Engineer: The site mixes flat hydrophobic rings with amides, exposed backbone and charged side chains, so a binder has to cover greasy surface without stranding polar groups. The target is a YhcH/YjgK/YiaL family protein from Bacteroidota, and the binder is a 78-residue minibinder.

Target sequence: MIYDHILNAEKYYNLHPLFEKAFQYLTKNDFSTFKPGKYQIEQDSLFALVNNYFSKDIDESFAESHRKYIDIQFVISGKERMGFGLIDDFSHETYDSEKDLQKHTGKLNFVDVEKNRFIIFFPNDIHMPGLQIEEPEEIVKVVVKVAV

Starting binder: SELLELYLQIKKAIKNGDEEKALELAEEFAEVYAKKYNLVAEITEKYEGDDYGIYIKFRDKDGDDDDGDLYQELYIRP

Here is the predicted structure of the unmutated complex.
């Protein structure tokens, strides 16, 4: 996984053919004016999910991974804690190909992510986003989905 | 924020077993959220064994734009 400030996004453009387009989308738009929902950037190869929700207790959450898409998670407003780990260190449930979702059980490490920060989760990165740090907060977050 | 305060009151009502109050607060929450984004809301109560929760789905008012179906789901539990 990669954790960095949006101002450093250019360092990562060469990791995938669509990353430059993904990060330019994140920097060119004012998401505070966007309705929550799905926004296509390049058909099914690149799209954004704009979310407005509340951070939650770890007991309400599960560790997950995706096989078909890379996640670029970018915080617009608020702060959340994100759990992460490597897939080989976890026990796994059955992969759901319709949802592009696999659930996992194991020991997570954590990072606190605030405004203007992003995390990139690749298919082998286990993640548990949306966690409260101390108390629930209102979060606005954009998740760009990049087809592998 | 007003949304955060309502969210926390819903969770508290659920924790206290006051499902009628939780639903009333969820209707107020959904009205505020939907008005903020010019959406419509659908509230569904969910019972999984002993666990009560509330799902709130938000969609566009007109609902006919195939390229831009906008929605958000929130699941609220104790």
């Amino acid at each position: 996984m990669i954790y960095d400030h949006i101002l450093n996004a250019e360092k990562y453009y060469n990791l995938h053919p669509l990353f430059e387009k993904a990060f330019q989308y994140l920097t060119k738009n004012d998401f505070s004016t966007f309705k929550p929902g799905k926004y296509q950037i390049e058909q099914d190869s690149l799209f954004a999910l704009v979310n407005n929700y509340f951070s939650k207790d770890i007991d309400e959450s599960f560790a997950e991974s995706h096989r078909k898409y890379i996640d670029i998670q970018f915080v617009i407003s608020g702060k959340e804690r994100m759990g992460f780990g490597l897939i080989d260190d976890f026990s796994h449930e059955t992969y759901d190909s319709e949802k592009d979702l696999q659930k996992h059980t194991g020991k997570l490490n954590f990072v606190d992510v605030e405004k203007n920060r992003f995390i990139i989760f690749f298919p082998n990165d286990i993640h548990m986003p949306g966690l409260q740090i101390e108390e629930p907060e209102e979060i606005v977050k954009v998740v760009v989905k990049v087809a592998v | 924020s007003e949304l955060l305060e309502l969210y926390l009151q819903i969770k508290k009502a659920i924790k206290n077993g006051d499902e009628e109050k939780a639903l009333e607060l969820a209707e107020e929450f959904a009205e505020v959220y939907a008005k903020k984004y010019n959406l419509v809301a659908e509230i569904t109560e969910k019972y999984e064994g002993d666990d009560y929760g509330i799902y709130i789905k938000f969609r566009d008012k007109d609902g006919d734009d195939d390229d831009g179906d906008l929605y958000q789901e929130l699941y609220i539990r104790p």

How do the two meet?

Analyst: All structures and outcomes here come from computation, not experiment. The binder's first helix lies against the target's Phe54 and Pro136, its second helix against Pro36 and Asn52, and its third strand beside Asn51 and Tyr53. Salt bridges reach the target's Lys35, Glu60 and Glu138. Each step alters the binder, building on the best design so far, and is compared with that design.

Engineer: Estimate whether Tyr7His/Lys11Glu/Leu70Ile improves, impairs or maintains predicted binding.

Analyst: It likely impairs it severely, and no reliable pose emerges. In the first helix, Tyr7 rests on the target's Phe54 and Lys11 pairs with its Glu60. Histidine offers a smaller, more polar ring, and glutamate would put acid beside acid, so either could be responsible. Loop residue Leu70 has no lasting contact to lose.

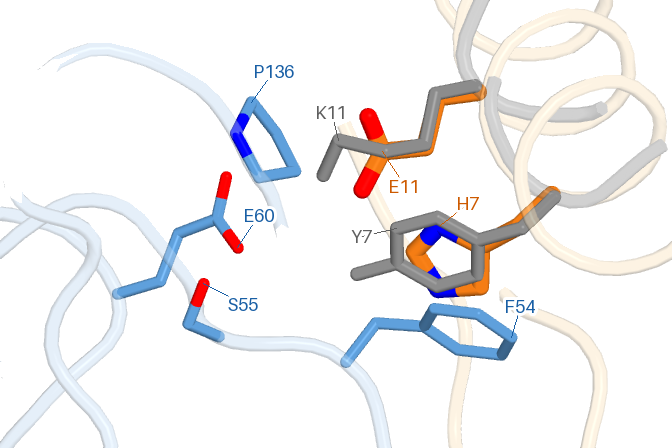
Tyr7His and Lys11Glu near the target's Phe54 and Glu60, with old side chains gray, new ones orange and target residues blue. Only one of the repeated predictions is pictured each time, with dashes for its possible hydrogen bonds; the discussion ignores those that don't recur across predictions.

Engineer: Is Leu4Phe/Tyr7Ala/Lys11Gly expected to be a stronger or weaker binder?

Analyst: Much weaker, by prediction, with no dependable placement. Leu4 normally fits against the target's Phe54, Pro136 and Glu137. Phenylalanine may crowd that space, while alanine removes the neighboring ring, and glycine gives up the salt bridge and may loosen the helix.

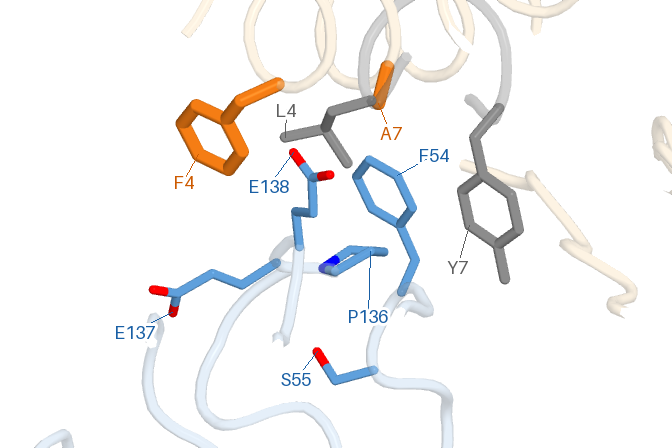
Leu4Phe and Tyr7Ala beside the target's Phe54, Pro136 and Glu137.

Engineer: True or false: Leu3Met/Tyr71Gln would outperform the best design so far.

Analyst: True, it is predicted to, and both substitutions carry forward. Met3 keeps leucine's contact with the target's Phe54. In the third strand, Tyr71 only grazes the target's Pro36 and Gly37, whereas Gln71 settles against Gly37 with a hydrogen bond between backbones. A slimmer side chain may let the strand approach, though its share of the gain is unknown. The binder's Lys36 loses its salt bridge to the target's Glu138.

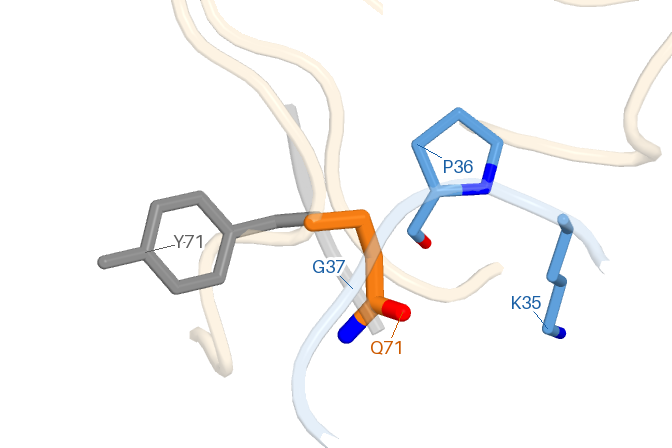
Tyr71Gln beside the target's Pro36 and Gly37.

Engineer: If Leu4Gln/Gln72Glu/Arg77Asn were made, would modelled binding suffer?

Analyst: Yes, predicted binding suffers. Gln4 hydrogen-bonds to the target's backbone but gives up leucine's packing against Pro136. Glu72 adds a hydrogen bond to the target's Asn51 and contact with Pro36. Asn77 hydrogen-bonds to the target's Glu60, which arginine leaned on, while the binder's Lys11 loses its salt bridge there. The new bonds apparently do not repay the losses.

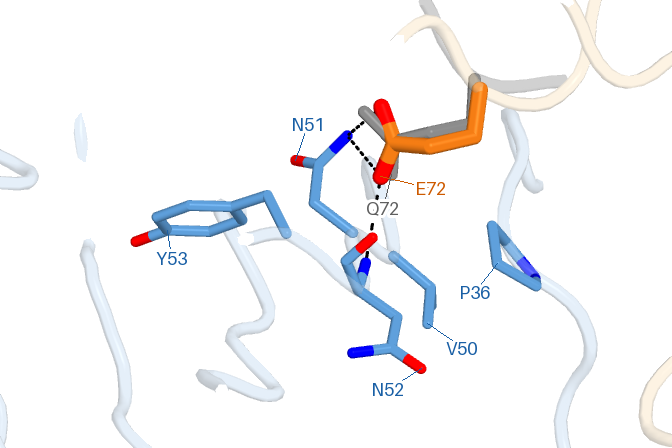
Gln72Glu among the target's Pro36, Asn51 and Asn52.

Engineer: Is Phe29Leu/Tyr33Phe predicted to bind the target more weakly or more strongly?

Analyst: Probably neither; it comes out roughly equal to the best design so far, so the pair is not kept. In the second helix, Leu29 still reaches the target's Phe54. Phe33 still covers Pro36 and Asn52 but cannot make tyrosine's hydrogen bond to the Asn52 backbone. That suggests the ring matters more than the hydroxyl.

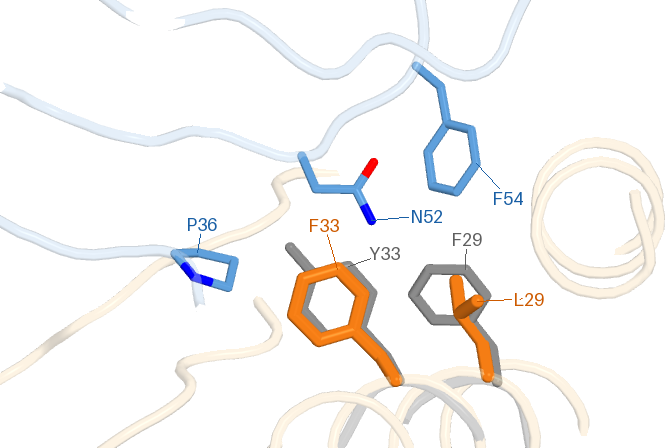
Tyr33Phe and Phe29Leu with the target's Pro36, Asn52 and Phe54.

Engineer: Does Tyr37Trp/Gln71Glu/Arg77Pro strengthen the binder's predicted hold?

Analyst: No, the modelled hold gets far weaker. Tyr37, in the second helix, covers the target's Lys35 and Pro36 and hydrogen-bonds to Asn52. The bulkier tryptophan touches Phe34 instead of Asn52, and the binder's Tyr33 loses its contacts too, perhaps displaced. Glu71 slips off the target's Gly37, while Pro77 keeps contact with Glu60.

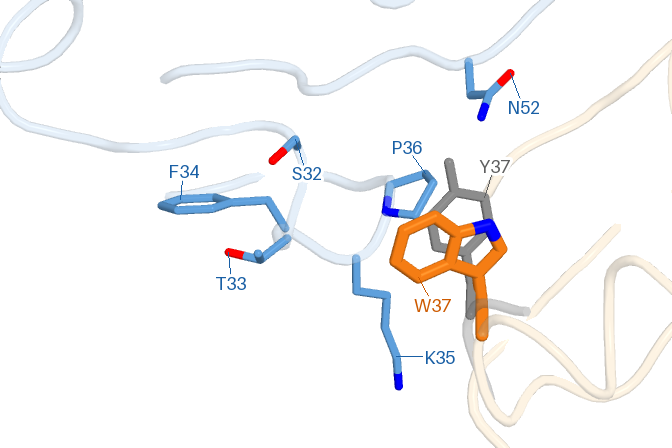
Tyr37Trp near the target's Phe34, Lys35, Pro36 and Asn52.

Engineer: Estimate what Leu4Val/Tyr37Phe/Gln72Met does to computed binding.

Analyst: It likely impairs it greatly, leaving no trustworthy pose. Valine shortens the reach toward the target's Phe54 and Pro136, Phe37 lacks the hydroxyl that bonds to Asn52, and methionine lacks the amide of Gln72, a residue bonded to that asparagine's backbone. The blame cannot be divided.

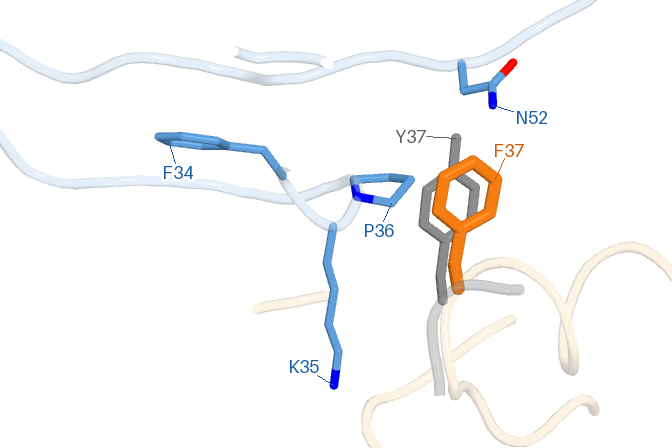
Tyr37Phe beside the target's Lys35, Pro36 and Asn52.

Engineer: Is Tyr33Phe/Asp62Glu/Leu74Ile expected to be stronger or weaker than the best design so far?

Analyst: Weaker, in the prediction. Phe33 again keeps its packing and drops its hydrogen bond, and loop position 62 stays clear of the target. In the third strand, Ile74 loses leucine's contact with the target's Tyr53, and the binder's Gln72 comes off Asn51. Since Tyr33Phe was tolerated alongside Phe29Leu, isoleucine's different branching is the likelier cause.

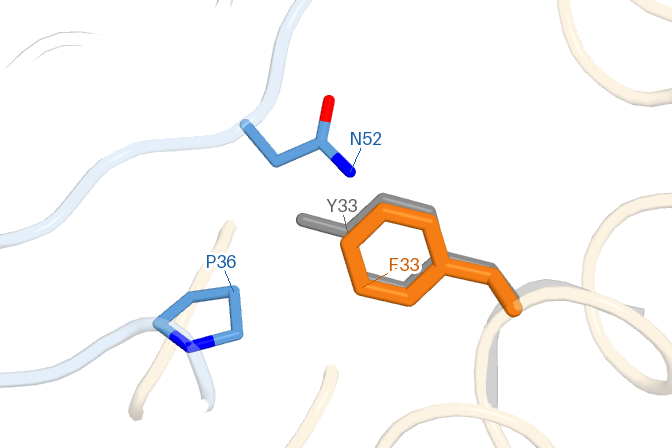
Tyr33Phe against the target's Pro36 and Asn52.

Engineer: True or false: Phe29Leu/Leu39Phe/Gln72Glu would outperform the best design so far.

Analyst: True, the prediction improves, and all three carry forward. Leu29 stays on the target's Phe54, which the binder's Leu74 now touches too. In the first strand, Phe39 covers the target's Lys35 and Pro36, where leucine only brushed Lys35. Glu72 retains the bond to the Asn52 backbone, touches Pro36 and gains a hydrogen bond to Asn51, whose amide suits a carboxylate. Glu72 also appeared in a variant predicted to be weaker, so it cannot take the credit alone.

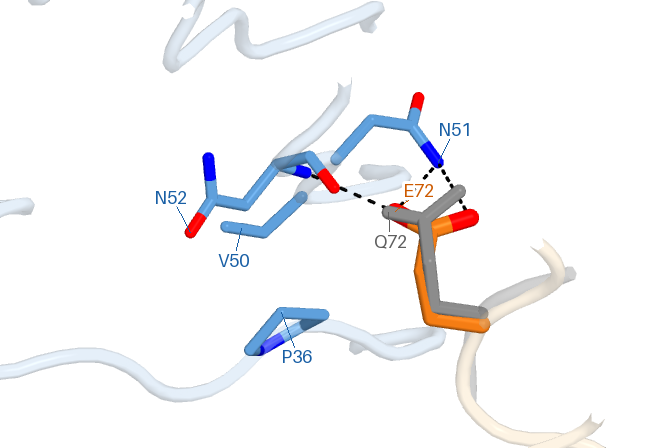
Gln72Glu with the target's Pro36, Asn51 and Asn52.

Engineer: Would predicted binding suffer with Leu4Arg/Tyr33Met/Glu72Tyr?

Analyst: Yes, it is expected to suffer badly. Arg4 forms a salt bridge with the target's Glu135 but abandons leucine's packing against Phe54 and Pro136. Met33 leaves Pro36 and scarcely reaches Asn52. Tyr72 keeps the backbone bond to Asn52 but loses the bond to Asn51. An added charge pair seems poor compensation.

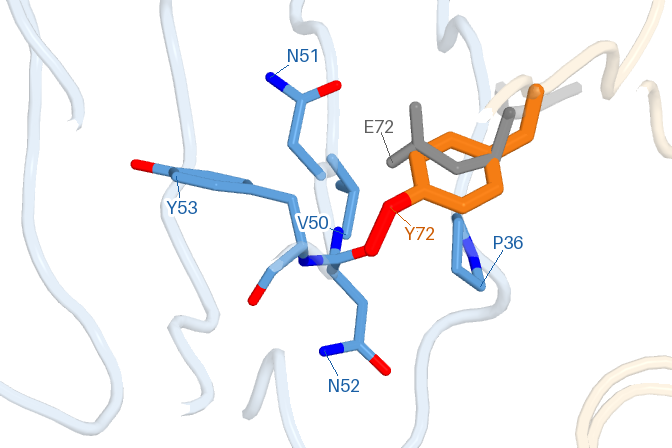
Glu72Tyr among the target's Pro36, Asn51 and Asn52.

Engineer: Is Lys11Tyr/Tyr33Asn/Tyr37Ala predicted to bind more weakly or more strongly?

Analyst: Far more weakly, by prediction, and its position on the target is uncertain. Asparagine and alanine remove both tyrosine rings from the target's Pro36 and Asn52, presumably leaving that patch bare, and Tyr11 has no charge to pair with Glu60.

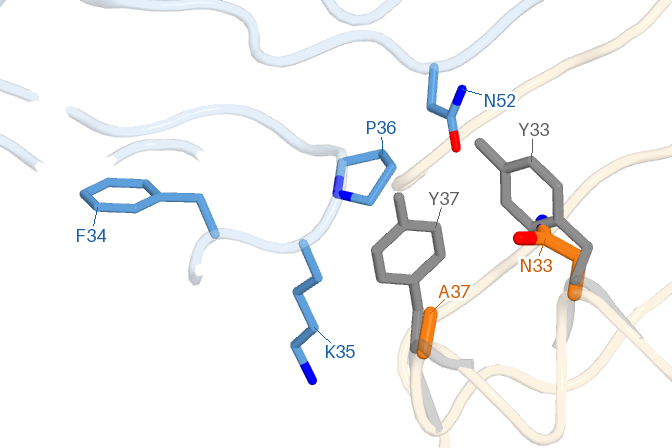
Tyr37Ala and Tyr33Asn near the target's Pro36 and Asn52, with the variant laid onto the earlier design's pose.

Engineer: Does Tyr33His/Asp60Asn tighten the modelled hold on the target?

Analyst: No, the computed hold weakens sharply. His33 leaves the target's Pro36 and hardly meets Asn52. In the binder's second strand, Asn60 reduces a salt bridge with the target's Lys35 to a hydrogen bond. The binder's Leu29 and Glu72 also lose contacts, which suggests a wider loosening.

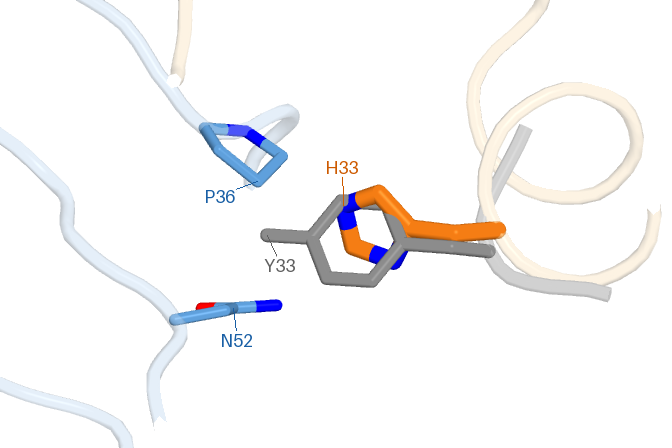
Tyr33His beside the target's Pro36 and Asn52.

Engineer: Estimate whether Tyr37His/Phe39Asp/Asp60Trp improves, impairs or maintains predicted binding.

Analyst: It likely impairs it heavily, with no convincing complex. All three original residues meet the target's Lys35: the rings lie along it and Asp60 answers its charge. The variant makes that cover smaller and more polar, and swaps the existing charge partner for a bulky neutral ring.

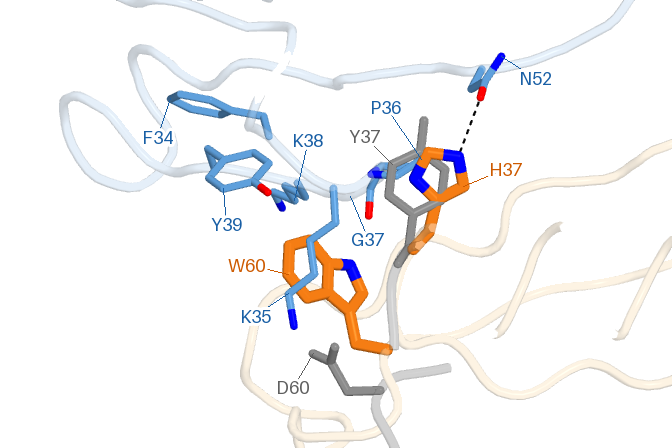
Tyr37His and Asp60Trp around the target's Lys35, Pro36 and Asn52.

Engineer: Is Met3Arg/Gly68Ala/Glu72Gln modelled as a stronger or weaker binder?

Analyst: It is predicted to be much weaker. Arg3 keeps contact with the target's Phe54 and adds a salt bridge to Glu138, while loop position 68 remains uninvolved. Gln72 loses hold of the target's Asn51, and the binder's Tyr33 and Gln71 come off Pro36 and Gly37. Glutamine served at 72 in earlier designs, so it may not explain so large a fall.

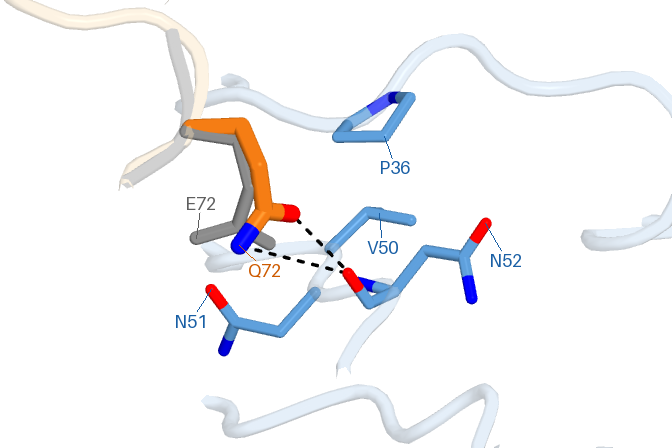
Glu72Gln near the target's Pro36, Asn51 and Asn52.

Engineer: True or false: Met3His/Glu72Arg would beat the best design so far.

Analyst: False, it is expected to fall far short. His3 stays on the target's Phe54 and hydrogen-bonds to Glu138, but Arg72 loses the bonds to Asn51 and Asn52. A long cation seems ill suited to hydrogen-bond donors. The binder's Tyr33 and Leu29 lose contacts as well.

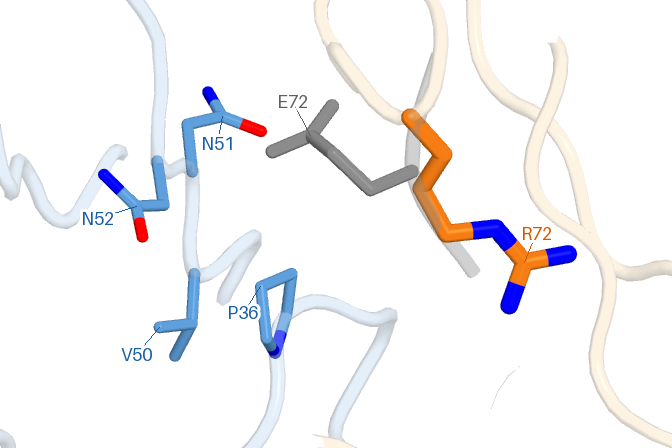
Glu72Arg beside the target's Pro36, Asn51 and Asn52.

Engineer: If Phe39Leu/Gln71Tyr were made, would computed binding suffer?

Analyst: Yes, the model has it weakening. Both positions return to their starting residues. Tyr71 touches the target's Gly37 as glutamine does, but Leu39 loses Pro36 and only skims Lys35. That points to the value of the Phe39 ring, without isolating it.

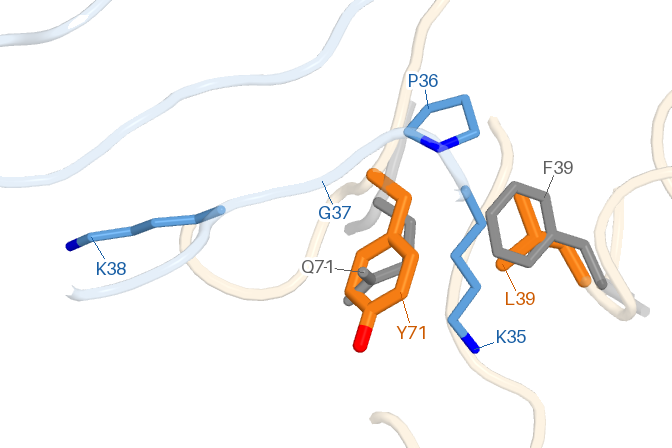
Gln71Tyr and Phe39Leu with the target's Lys35, Pro36 and Gly37.

Engineer: Would Tyr7Val/Tyr37Glu/Phe39Trp be expected to bind more weakly or more strongly?

Analyst: Much more weakly, as modelled, and in a different pose. Val7 meets the target's Leu7 instead of Phe54. Glu37 pairs with the target's Lys115 and hydrogen-bonds to Asn116, which Trp39 just grazes. Replacing both tyrosines plausibly removes the anchors for the original site.

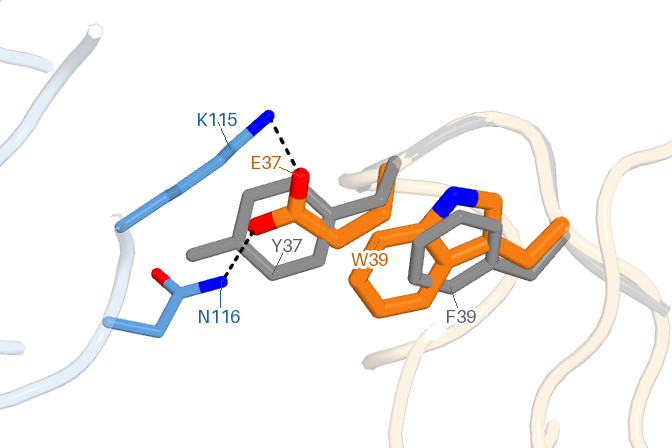
Tyr37Glu and Phe39Trp near the target's Lys115 and Asn116, with the old binder laid onto the new pose.

Engineer: Does Leu4Arg/Asp60Tyr strengthen the binder's computed hold?

Analyst: No, predicted binding is far weaker, and no pose can be trusted. Arginine brings a charge to leucine's largely hydrophobic seat by the target's Phe54 and Pro136, while tyrosine removes the salt bridge to Lys35. Either could contribute.

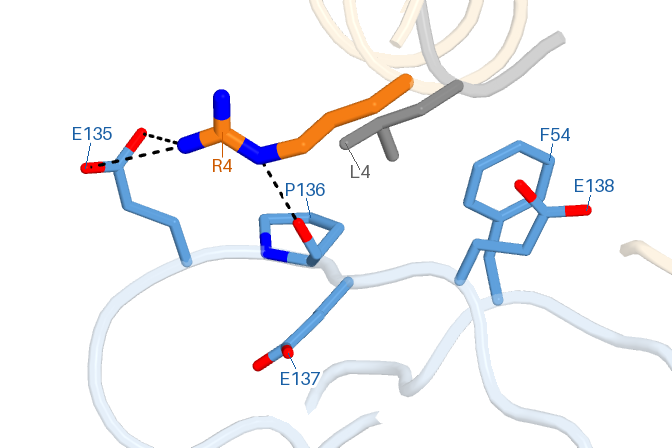
Leu4Arg near the target's Phe54, Glu135 and Pro136.

Engineer: Estimate the effect of Tyr7Trp/Tyr33His on predicted binding.

Analyst: It likely impairs it greatly. Trp7 keeps the target's Phe54 and adds Pro136, but His33 loses Pro36 and the bond to the Asn52 backbone. The binder's Tyr37 lets go of Asn52, and Leu29 of Phe54. Both variants carrying His33 fare badly, hinting that its small polar ring is a poor substitute.

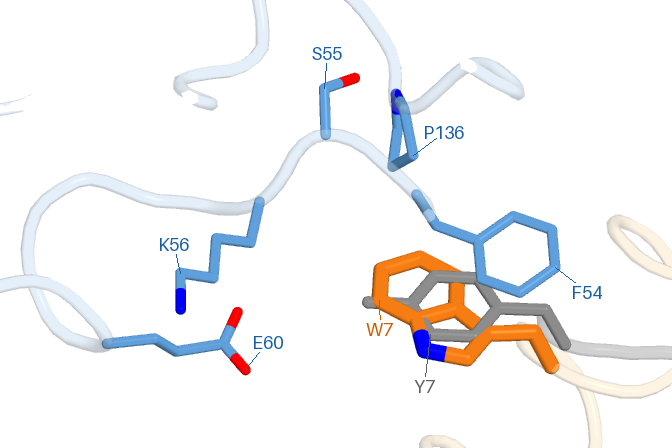
Tyr7Trp beside the target's Phe54 and Pro136.

Engineer: Which design is best overall?

Analyst: The one carrying Leu3Met/Phe29Leu/Leu39Phe/Tyr71Gln/Gln72Glu. It is predicted to bind far better than the start, with a confidently modelled interface.

Final binder: SEMLELYLQIKKAIKNGDEEKALELAEELAEVYAKKYNFVAEITEKYEGDDYGIYIKFRDKDGDDDDGDLQEELYIRP

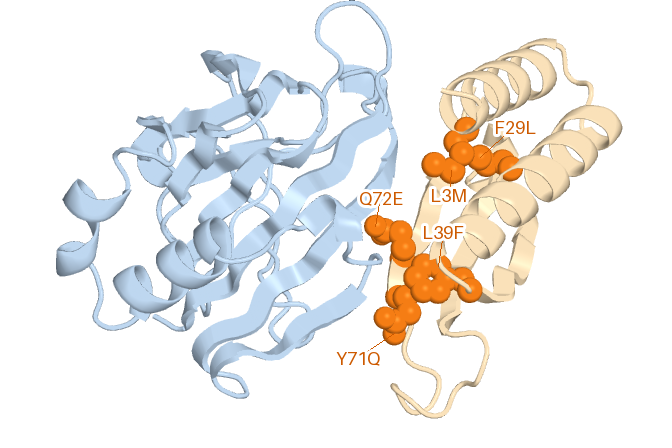
The final complex, with the target pale blue, the binder pale orange and side chains that differ from the start as orange spheres.

Engineer: What does this target want from a binder?

Analyst: The predictions favor hydrophobic cover on two patches, though every step combines substitutions, so individual preferences are inferred. Around the target's Phe54 and Pro136, they favor binder Met3, Leu4 and Tyr7, with leucine or phenylalanine at 29 and Leu74 reaching Tyr53. Over the target's Lys35, Pro36 and Asn52, they favor six-membered rings: tyrosine or possibly phenylalanine at binder position 33, tyrosine at 37 and phenylalanine at 39.

Among polar binder residues, they favor Glu72 bonding to the target's Asn51 and Asn52, Gln71 against its Gly37, and Lys11 and Asp60 opposite its Glu60 and Lys35. They disfavor shrinking the central rings or making them more polar, tryptophan at 37, arginine at 72, and trading hydrophobic packing or existing salt bridges for new polar contacts at the rim.